Side-chain replacements in a minibinder against a GrpB family protein

The target is a GrpB family protein from Priestia.

Target sequence: MLGLERGLVKLEPYNDKWSKLFDEERELLSSRLKELIIAIEHVGSTSIEGLFAKPIIDIAIGVSSLDVIIKLKEKVKALGYVEVPVSIEGKHVFARYNEKKITHFLHVMIYNQSLWIDQISFRDYLRSDPDAKIEY

Starting binder sequence: NLEELEMILNAIELLMEDLEEWMSILERRKERYGDDPDQLKKIKKFYKNLKKEYKPYKKAEEEEKKMVKEEEEKEAQ

Computed backbone of the complex, before any changes:
Amino acid sequence: MLGLERGLVKLEPYNDKWSKLFDEERELLSSRLKELIIAIEHVGSTSIEGLFAKPIIDIAIGVSSLDVIIKLKEKVKALGYVEVPVSIEGKHVFARYNEKKITHFLHVMIYNQSLWIDQISFRDYLRSDPDAKIEY
Amino acid sequence: NLEELEMILNAIELLMEDLEEWMSILERRKERYGDDPDQLKKIKKFYKNLKKEYKPYKKAEEEEKKMVKEEEEKEAQ
Repeated sequence: MLGLERGLVKLEPYNDKWSKLFDEERELLSSRLKELIIAIEHVGSTSIEGLFAKPIIDIAIGVSSLDVIIKLKEKVKALGYVEVPVSIEGKHVFARYNEKKITHFLHVMIYNQSLWIDQISFRDYLRSDPDAKIEY
Repeated sequence: NLEELEMILNAIELLMEDLEEWMSILERRKERYGDDPDQLKKIKKFYKNLKKEYKPYKKAEEEEKKMVKEEEEKEAQ
């Protein structure tokens, strides 16, 4: 079950359904966003096999230019995504809500630039280093 | 309105928690291996900016809750 109510701190044991739920969301996003996006990656703690995590799917979306955010915002609104109104240089964040629970985050950034590389390399570090997982 | 503020605050709070965990892992990596990756500096900057933006939303929530309580007290008279 995805989603966490505000103010609750609830880590769940790794759930192999999280990978399936990511794949389902990837298909929806690919279908809706098509030419706007270059890449979609499962990131965050639910992407790390064997790791306790909050039951929220984090998704990295790589685009060619942040100019596409206006169109992207409108296209994901039908799926329940709302842009988080914060100023993060080079990155736009969207949250998907089911009632009052956040189920997914979209982290939108330019593909293969430093923020993208940082996100993917951190995930890969956690996947590959047993000591890093224990500390996470 | 209060509901919208709660949704925004929930998202920001979760993002701050994720950055805290990311920073903690990279600090441990620095202690263990002696490196100081550029990534850690960037994440600290994101966290600092996010905390700065969090404060006015939290203040707005407190003001809205006060207004709702005062309205309820008037209707109970």

All structures and binding outcomes described here are computed predictions, and none has been measured.

The first mutant of the starting design, which serves as the initial reference, is Glu3→Asp. In helix 1 of the binder, Glu3 only grazes target Lys100. The predicted outcome is no change in affinity. Asp3 forms a salt bridge with that lysine, which apparently adds little.

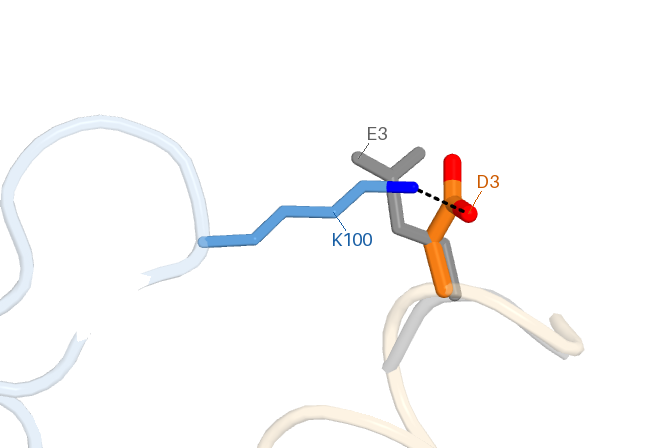
Glu3→Asp beside target Lys100, with the old side chain gray, the new one orange and target residues blue. Throughout, dashed lines are the polar contacts of just the one model drawn; the text follows the consensus of the predictions, so the two can differ.

Glu3→Met/Glu21→Lys replaces two helix 1 acids in marginal contact with target Lys100 and Tyr136, respectively. This mutant likely ranks alongside the reference as a binder. Met3 stays peripheral, while Lys21 lies against the tyrosine, suggesting that neither negative charge is essential.

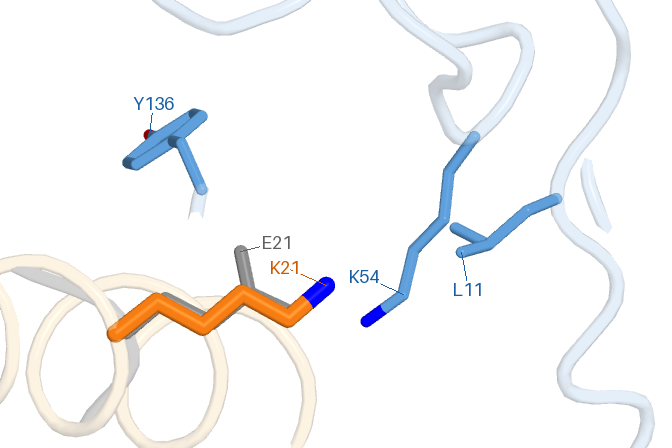
Glu21→Lys with target Leu11, Lys54 and Tyr136.

Asn10→Phe puts an aromatic ring at a helix 1 position that touches target Arg6 and Ile102. Predicted binding stays level. The ring keeps both contacts and adds target Leu4, Glu5 and Val9, but binder Met7 loses its backbone hydrogen bond to target Tyr97, so gains and losses may cancel.

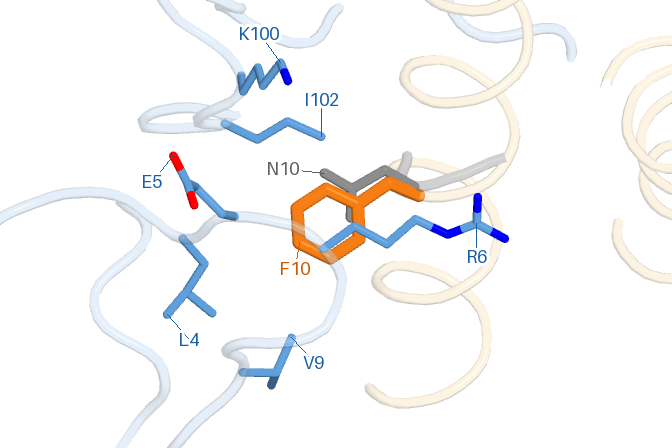
Asn10→Phe among target Leu4, Glu5, Arg6, Val9 and Ile102.

Glu3→Ile/Leu9→Met alters the acid near target Lys100 and a helix 1 leucine resting on target Arg6. The pair probably makes no difference to binding. Ile3 has no stable partner, and Met9, similar to leucine in size and hydrophobicity, retains the arginine contact.

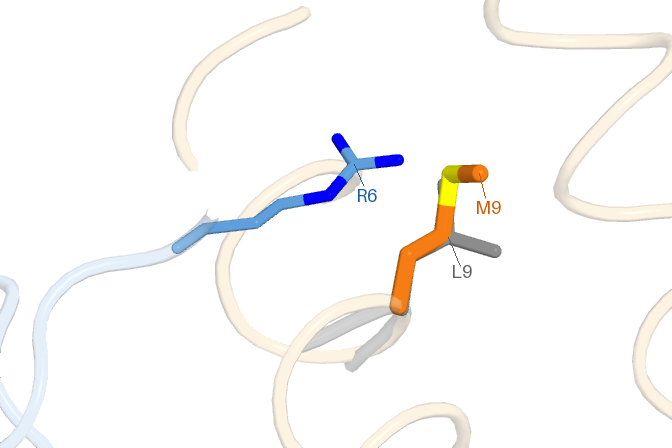
Leu9→Met beside target Arg6.

Glu61→Gln neutralizes a helix 2 residue that forms a salt bridge with target Arg6. It is predicted to preserve the affinity of the reference. Gln61 makes no lasting contact with the target, so the bridge seems dispensable.

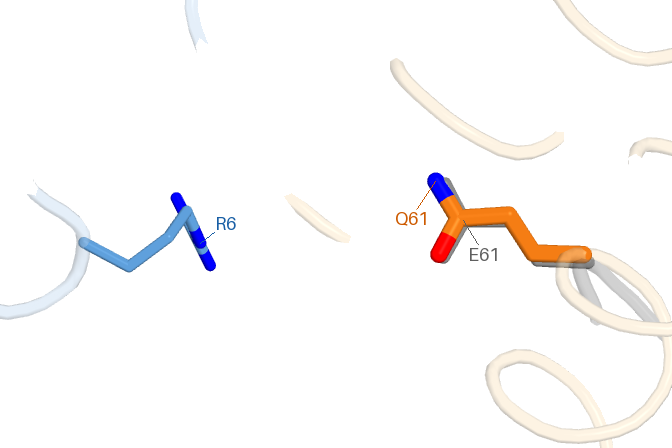
Glu61→Gln with target Arg6.

Arg32→His removes a helix 1 arginine paired with target Glu135. The expected outcome is unchanged affinity. His32 only brushes target Tyr125 and Asp129, while binder Tyr33 settles against that tyrosine, perhaps offsetting the lost ion pair.

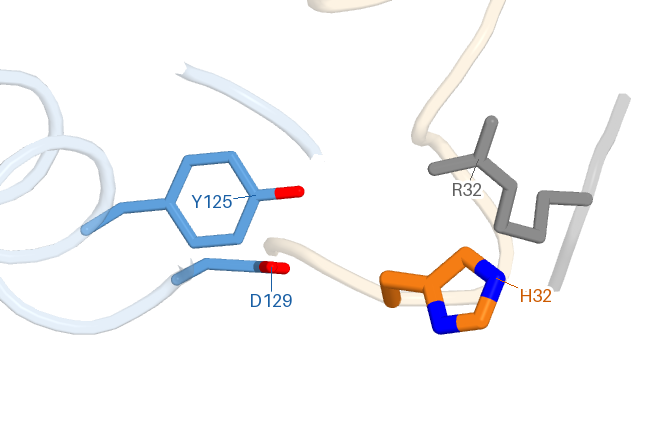
Arg32→His near target Tyr125 and Asp129, with the old binder laid onto the new pose.

Met7→Tyr changes a helix 1 residue that lies against target Tyr97 and makes a backbone hydrogen bond to it. The mutant likely binds about as well as the reference. Tyr7 keeps both interactions, consistent with a backbone bond that needs no particular side chain.

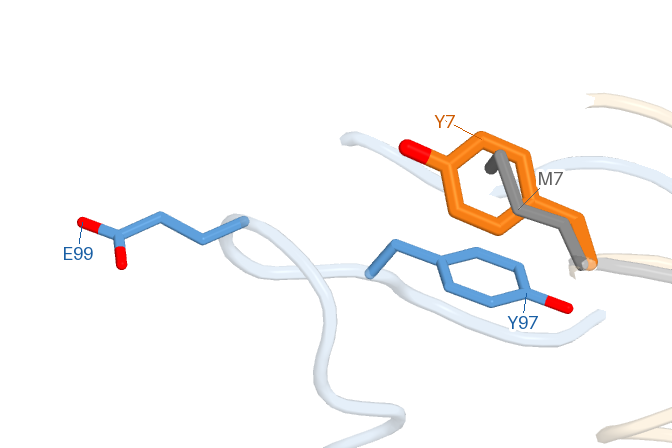
Met7→Tyr with target Tyr97 and Glu99.

Trp22→Asp exchanges a large helix 1 ring, in contact with target Asp118, Gln119 and Phe122, for a small acid. Modelled binding holds steady. Asp22 reaches only the phenylalanine, and binder Lys42 gains a hydrogen bond to target Ser114. In this pose the ring seems to contribute less than its size suggests.

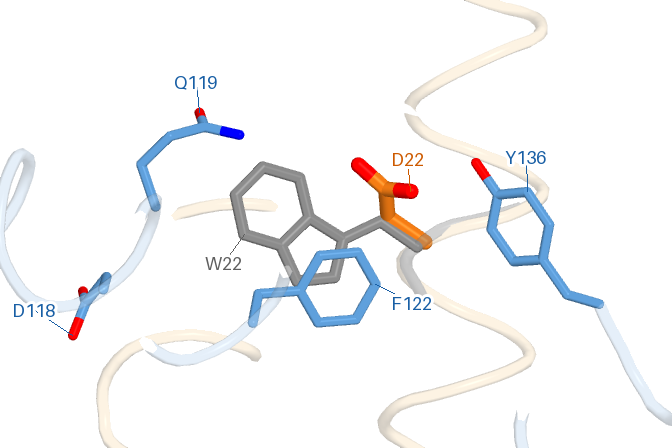
Trp22→Asp with target Asp118, Gln119, Phe122 and Tyr136.

Leu9→Trp enlarges the side chain resting on target Arg6. The probable result is a large impairment of binding. Trp9 still touches the arginine, and binder Ile12 loses target Val86, but that contact also disappears harmlessly with Asn10→Phe. The contacts therefore do not explain the drop, although the bulky ring may be hard to accommodate.

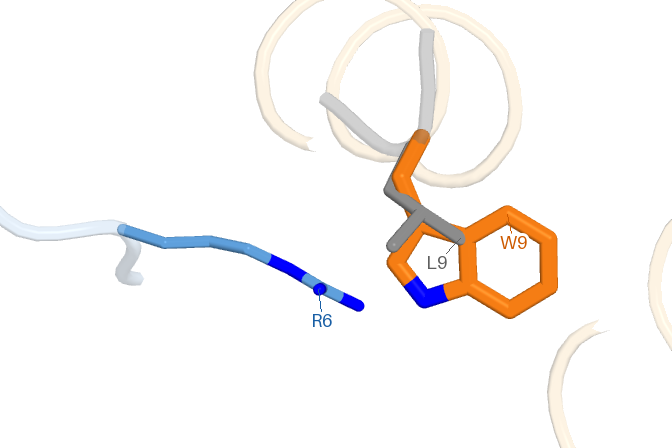
Leu9→Trp beside target Arg6.

Leu9→Ala/Lys42→Leu shortens the same leucine and removes a helix 2 salt bridge to target Asp118. The pair is predicted to preserve affinity. Ala9 scarcely reaches target Arg6, while Leu42 lies against target Leu115 and Asp118. Binder position 9 appears to tolerate losing bulk better than gaining it.

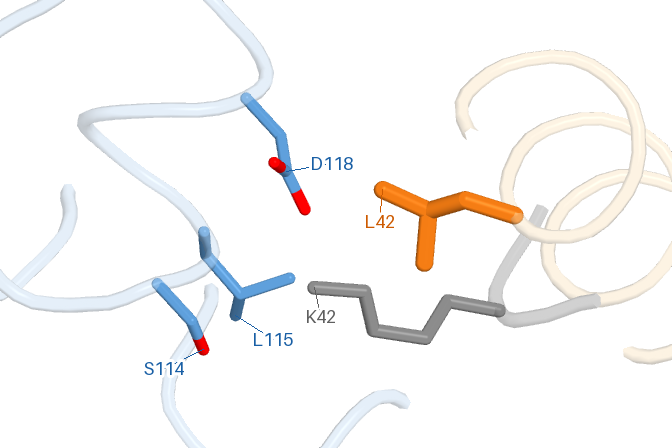
Lys42→Leu with target Ser114, Leu115 and Asp118.

Arg32→Phe/Leu50→Ala replaces the arginine paired with target Glu135 and a helix 2 leucine touching target Val86. No change in affinity is predicted. Phe32 only grazes target Tyr125, and Ala50 keeps the valine contact. Binder Arg29 gains a hydrogen bond to target Tyr125 and a salt bridge to target Asp129, which may compensate.

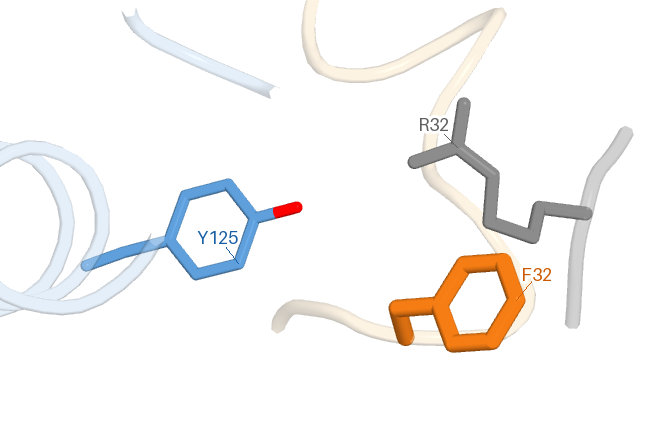
Arg32→Phe near target Tyr125, with the old binder laid onto the new pose.

Phe46→Met/Glu61→Gln changes a helix 2 ring lying on target Ile88 and Leu115, along with the acid paired with target Arg6. The mutant likely ranks level with the reference. Gln61 again disengages, while Met46 keeps both nonpolar contacts, suggesting that a flexible hydrophobic chain can stand in for the ring.

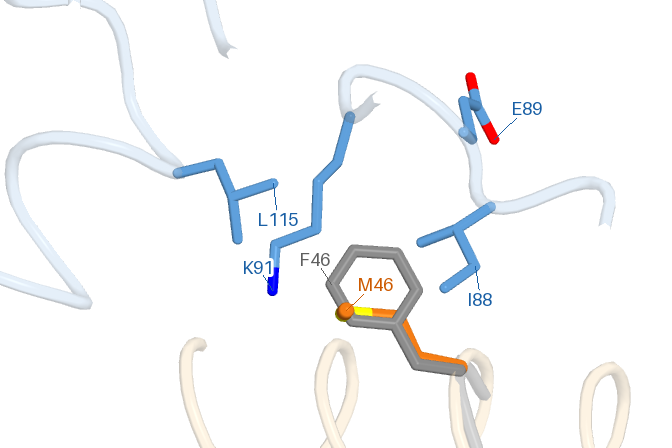
Phe46→Met with target Ile88, Glu89, Lys91 and Leu115.

Leu14→Asn puts a polar group where helix 1 meets target Lys54, Ile56, Ile102 and Phe105. Predicted binding stays where it is. Asn14 loses the two isoleucines, keeps the phenylalanine and hydrogen-bonds to the lysine, which also pairs with binder Asp18. Polar interactions may thus make up for lost packing.

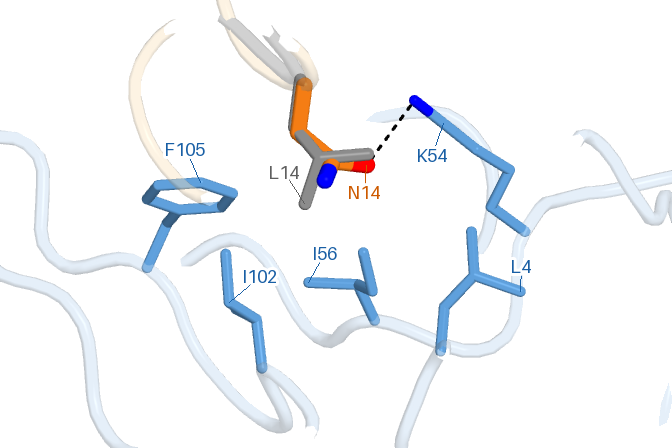
Leu14→Asn among target Leu4, Lys54, Ile56, Ile102 and Phe105.

Ala11→Lys/Tyr57→Glu introduces a charge into each helix. Binder Ala11 sits against target Val84 and Phe105, and binder Tyr57 rests on target Pro85 and hydrogen-bonds to its backbone. A severe impairment of binding is probable. The mutant cannot be placed reliably on the target, so its contacts are unknown. Lysine plausibly fits poorly in the alanine's nonpolar site, but either replacement could be responsible.

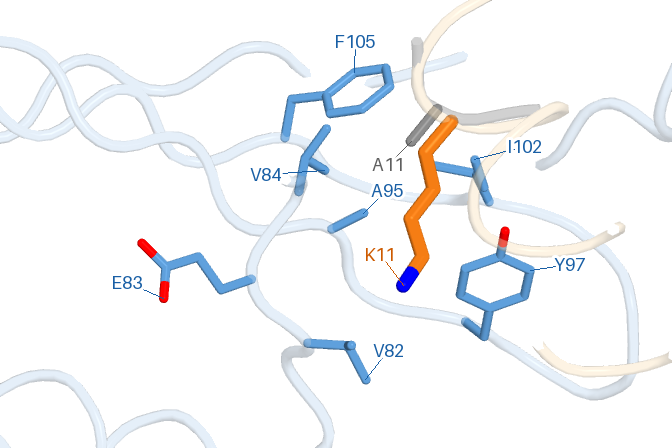
Ala11→Lys with target residues including Val84, Ala95, Tyr97 and Phe105.

Leu15→Arg/Pro56→Asn replaces a helix 1 leucine touching target Val93 and Phe105, and a helix 2 proline with no stable target contact. The pair is predicted to enhance affinity and becomes the new reference. Arg15 keeps the phenylalanine contact and forms a salt bridge with target Asp58, while Asn56 remains unengaged. Arginine seems well suited here, since its long stem can cover the ring while its charge meets an acid that otherwise lies unfavorably near binder Asp18. Removing proline may also steady helix 2, and the two effects are not separated.

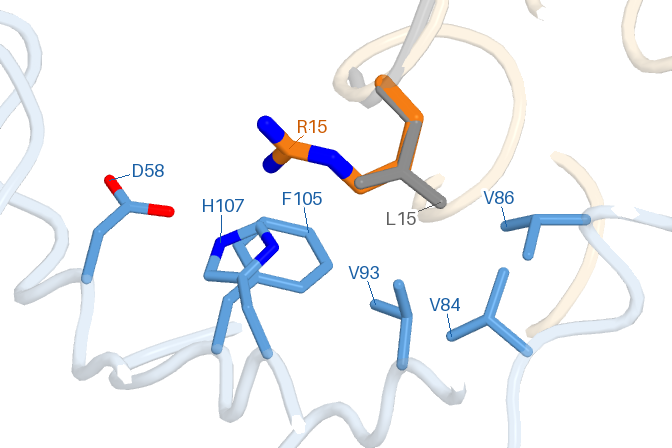
Leu15→Arg with target residues including Asp58, Val93, Phe105 and His107.

On this background, Asn10→Tyr/Tyr57→Phe enlarges the residue touching target Arg6 and Ile102 and removes the hydroxyl from the ring on target Pro85. The predicted outcome is a loss of affinity. Tyr10 adds packing and hydrogen bonds to the backbone of target Leu4 and Glu5, and Phe57 stays on the proline. Binder Leu9 and Glu13 no longer lie against target Arg6, but the contacts give no clear explanation or culprit.

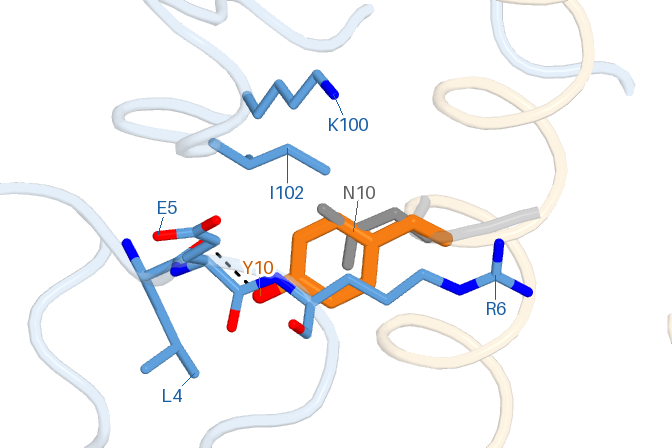
Asn10→Tyr among target Leu4, Glu5, Arg6, Lys100 and Ile102.

Leu50→Glu places an acid at the helix 2 position that touches target Val86. Predicted binding rises sharply, and this mutant becomes the reference. The binder shifts on the target, bringing Glu50 against target Phe122. Binder Arg15 now also touches target His107, binder Glu17 lies along target Lys54, and binder Glu3 pairs with target Lys100, while binder positions 9, 10 and 11 each give up a contact. Glu50 forms no salt bridge, and the earlier mutant carrying Ala50 keeps the valine contact without a gain. The benefit may therefore come from the new pose, perhaps favored because a charge is poorly suited to sitting against valine.

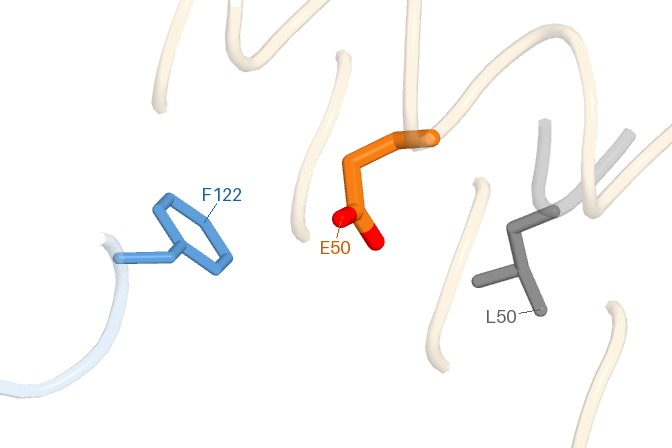
Leu50→Glu beside target Phe122, with the old binder laid onto the new pose.

Glu53→Ile/Ala60→Val alters two helix 2 residues. In the reference, Glu53 touches target Ile88 and pairs with target Lys91, and Ala60 rests on target Val86. An impairment of binding is probable. The pose moves again, with Ile53 on target Pro85 and Ser87 and Val60 out of steady contact. Binder Arg15 loses target Asp58, Phe105 and His107. That disruption and the missing lysine bridge may account for the decline, though neither replacement is tested alone.

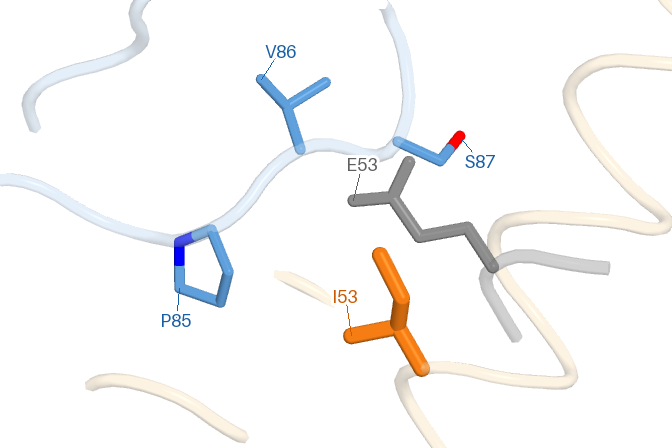
Glu53→Ile with target Pro85, Val86 and Ser87, the old binder laid onto the new pose.

Glu53→Asp shortens the acid that engages target Ile88 and Lys91. It is predicted to preserve affinity, and the reference is retained. Asp53 loses the isoleucine but keeps the salt bridge, suggesting that charge matters more than length here.

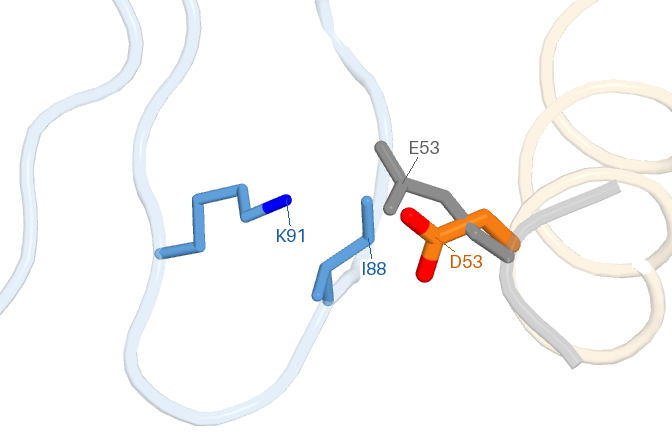
Glu53→Asp with target Ile88 and Lys91.

The best design overall carries Leu15→Arg/Leu50→Glu/Pro56→Asn. It is predicted to bind far better than the starting design, and its interface is modelled with confidence.

Final binder sequence: NLEELEMILNAIELRMEDLEEWMSILERRKERYGDDPDQLKKIKKFYKNEKKEYKNYKKAEEEEKKMVKEEEEKEAQ

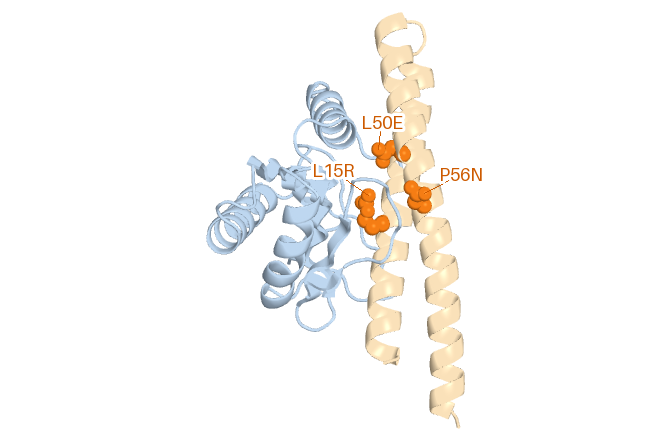
The final complex, with the target pale blue, the binder pale orange and the side chains that differ from the start as orange spheres.

The predictions favor a binder that combines nonpolar packing with well-placed charges. On helix 1, they favor arginine at position 15, introduced together with Asn56, to reach target Asp58, Phe105 and His107. Around it, the small binder Ala11 sits on target Phe105, binder Glu17 and Asp18 pair with target Lys54, and binder position 7 meets target Tyr97. On helix 2, they favor Glu50 and its accompanying pose, in which binder Trp22, Phe46 and Glu50 gather around target Phe122. An acid of either length at binder position 53 serves target Lys91, while binder Asn56, Tyr57 and Ala60 cover the target loop from Val86 to Ile88.

Binder positions 3, 14, 22, 32, 42, 46 and 61 accept the replacements tried, although only before the pose shifts. The predictions disfavor tryptophan at position 9 and the pairs Ala11→Lys/Tyr57→Glu, Asn10→Tyr/Tyr57→Phe and Glu53→Ile/Ala60→Val, and they do not reward extra contacts for their own sake.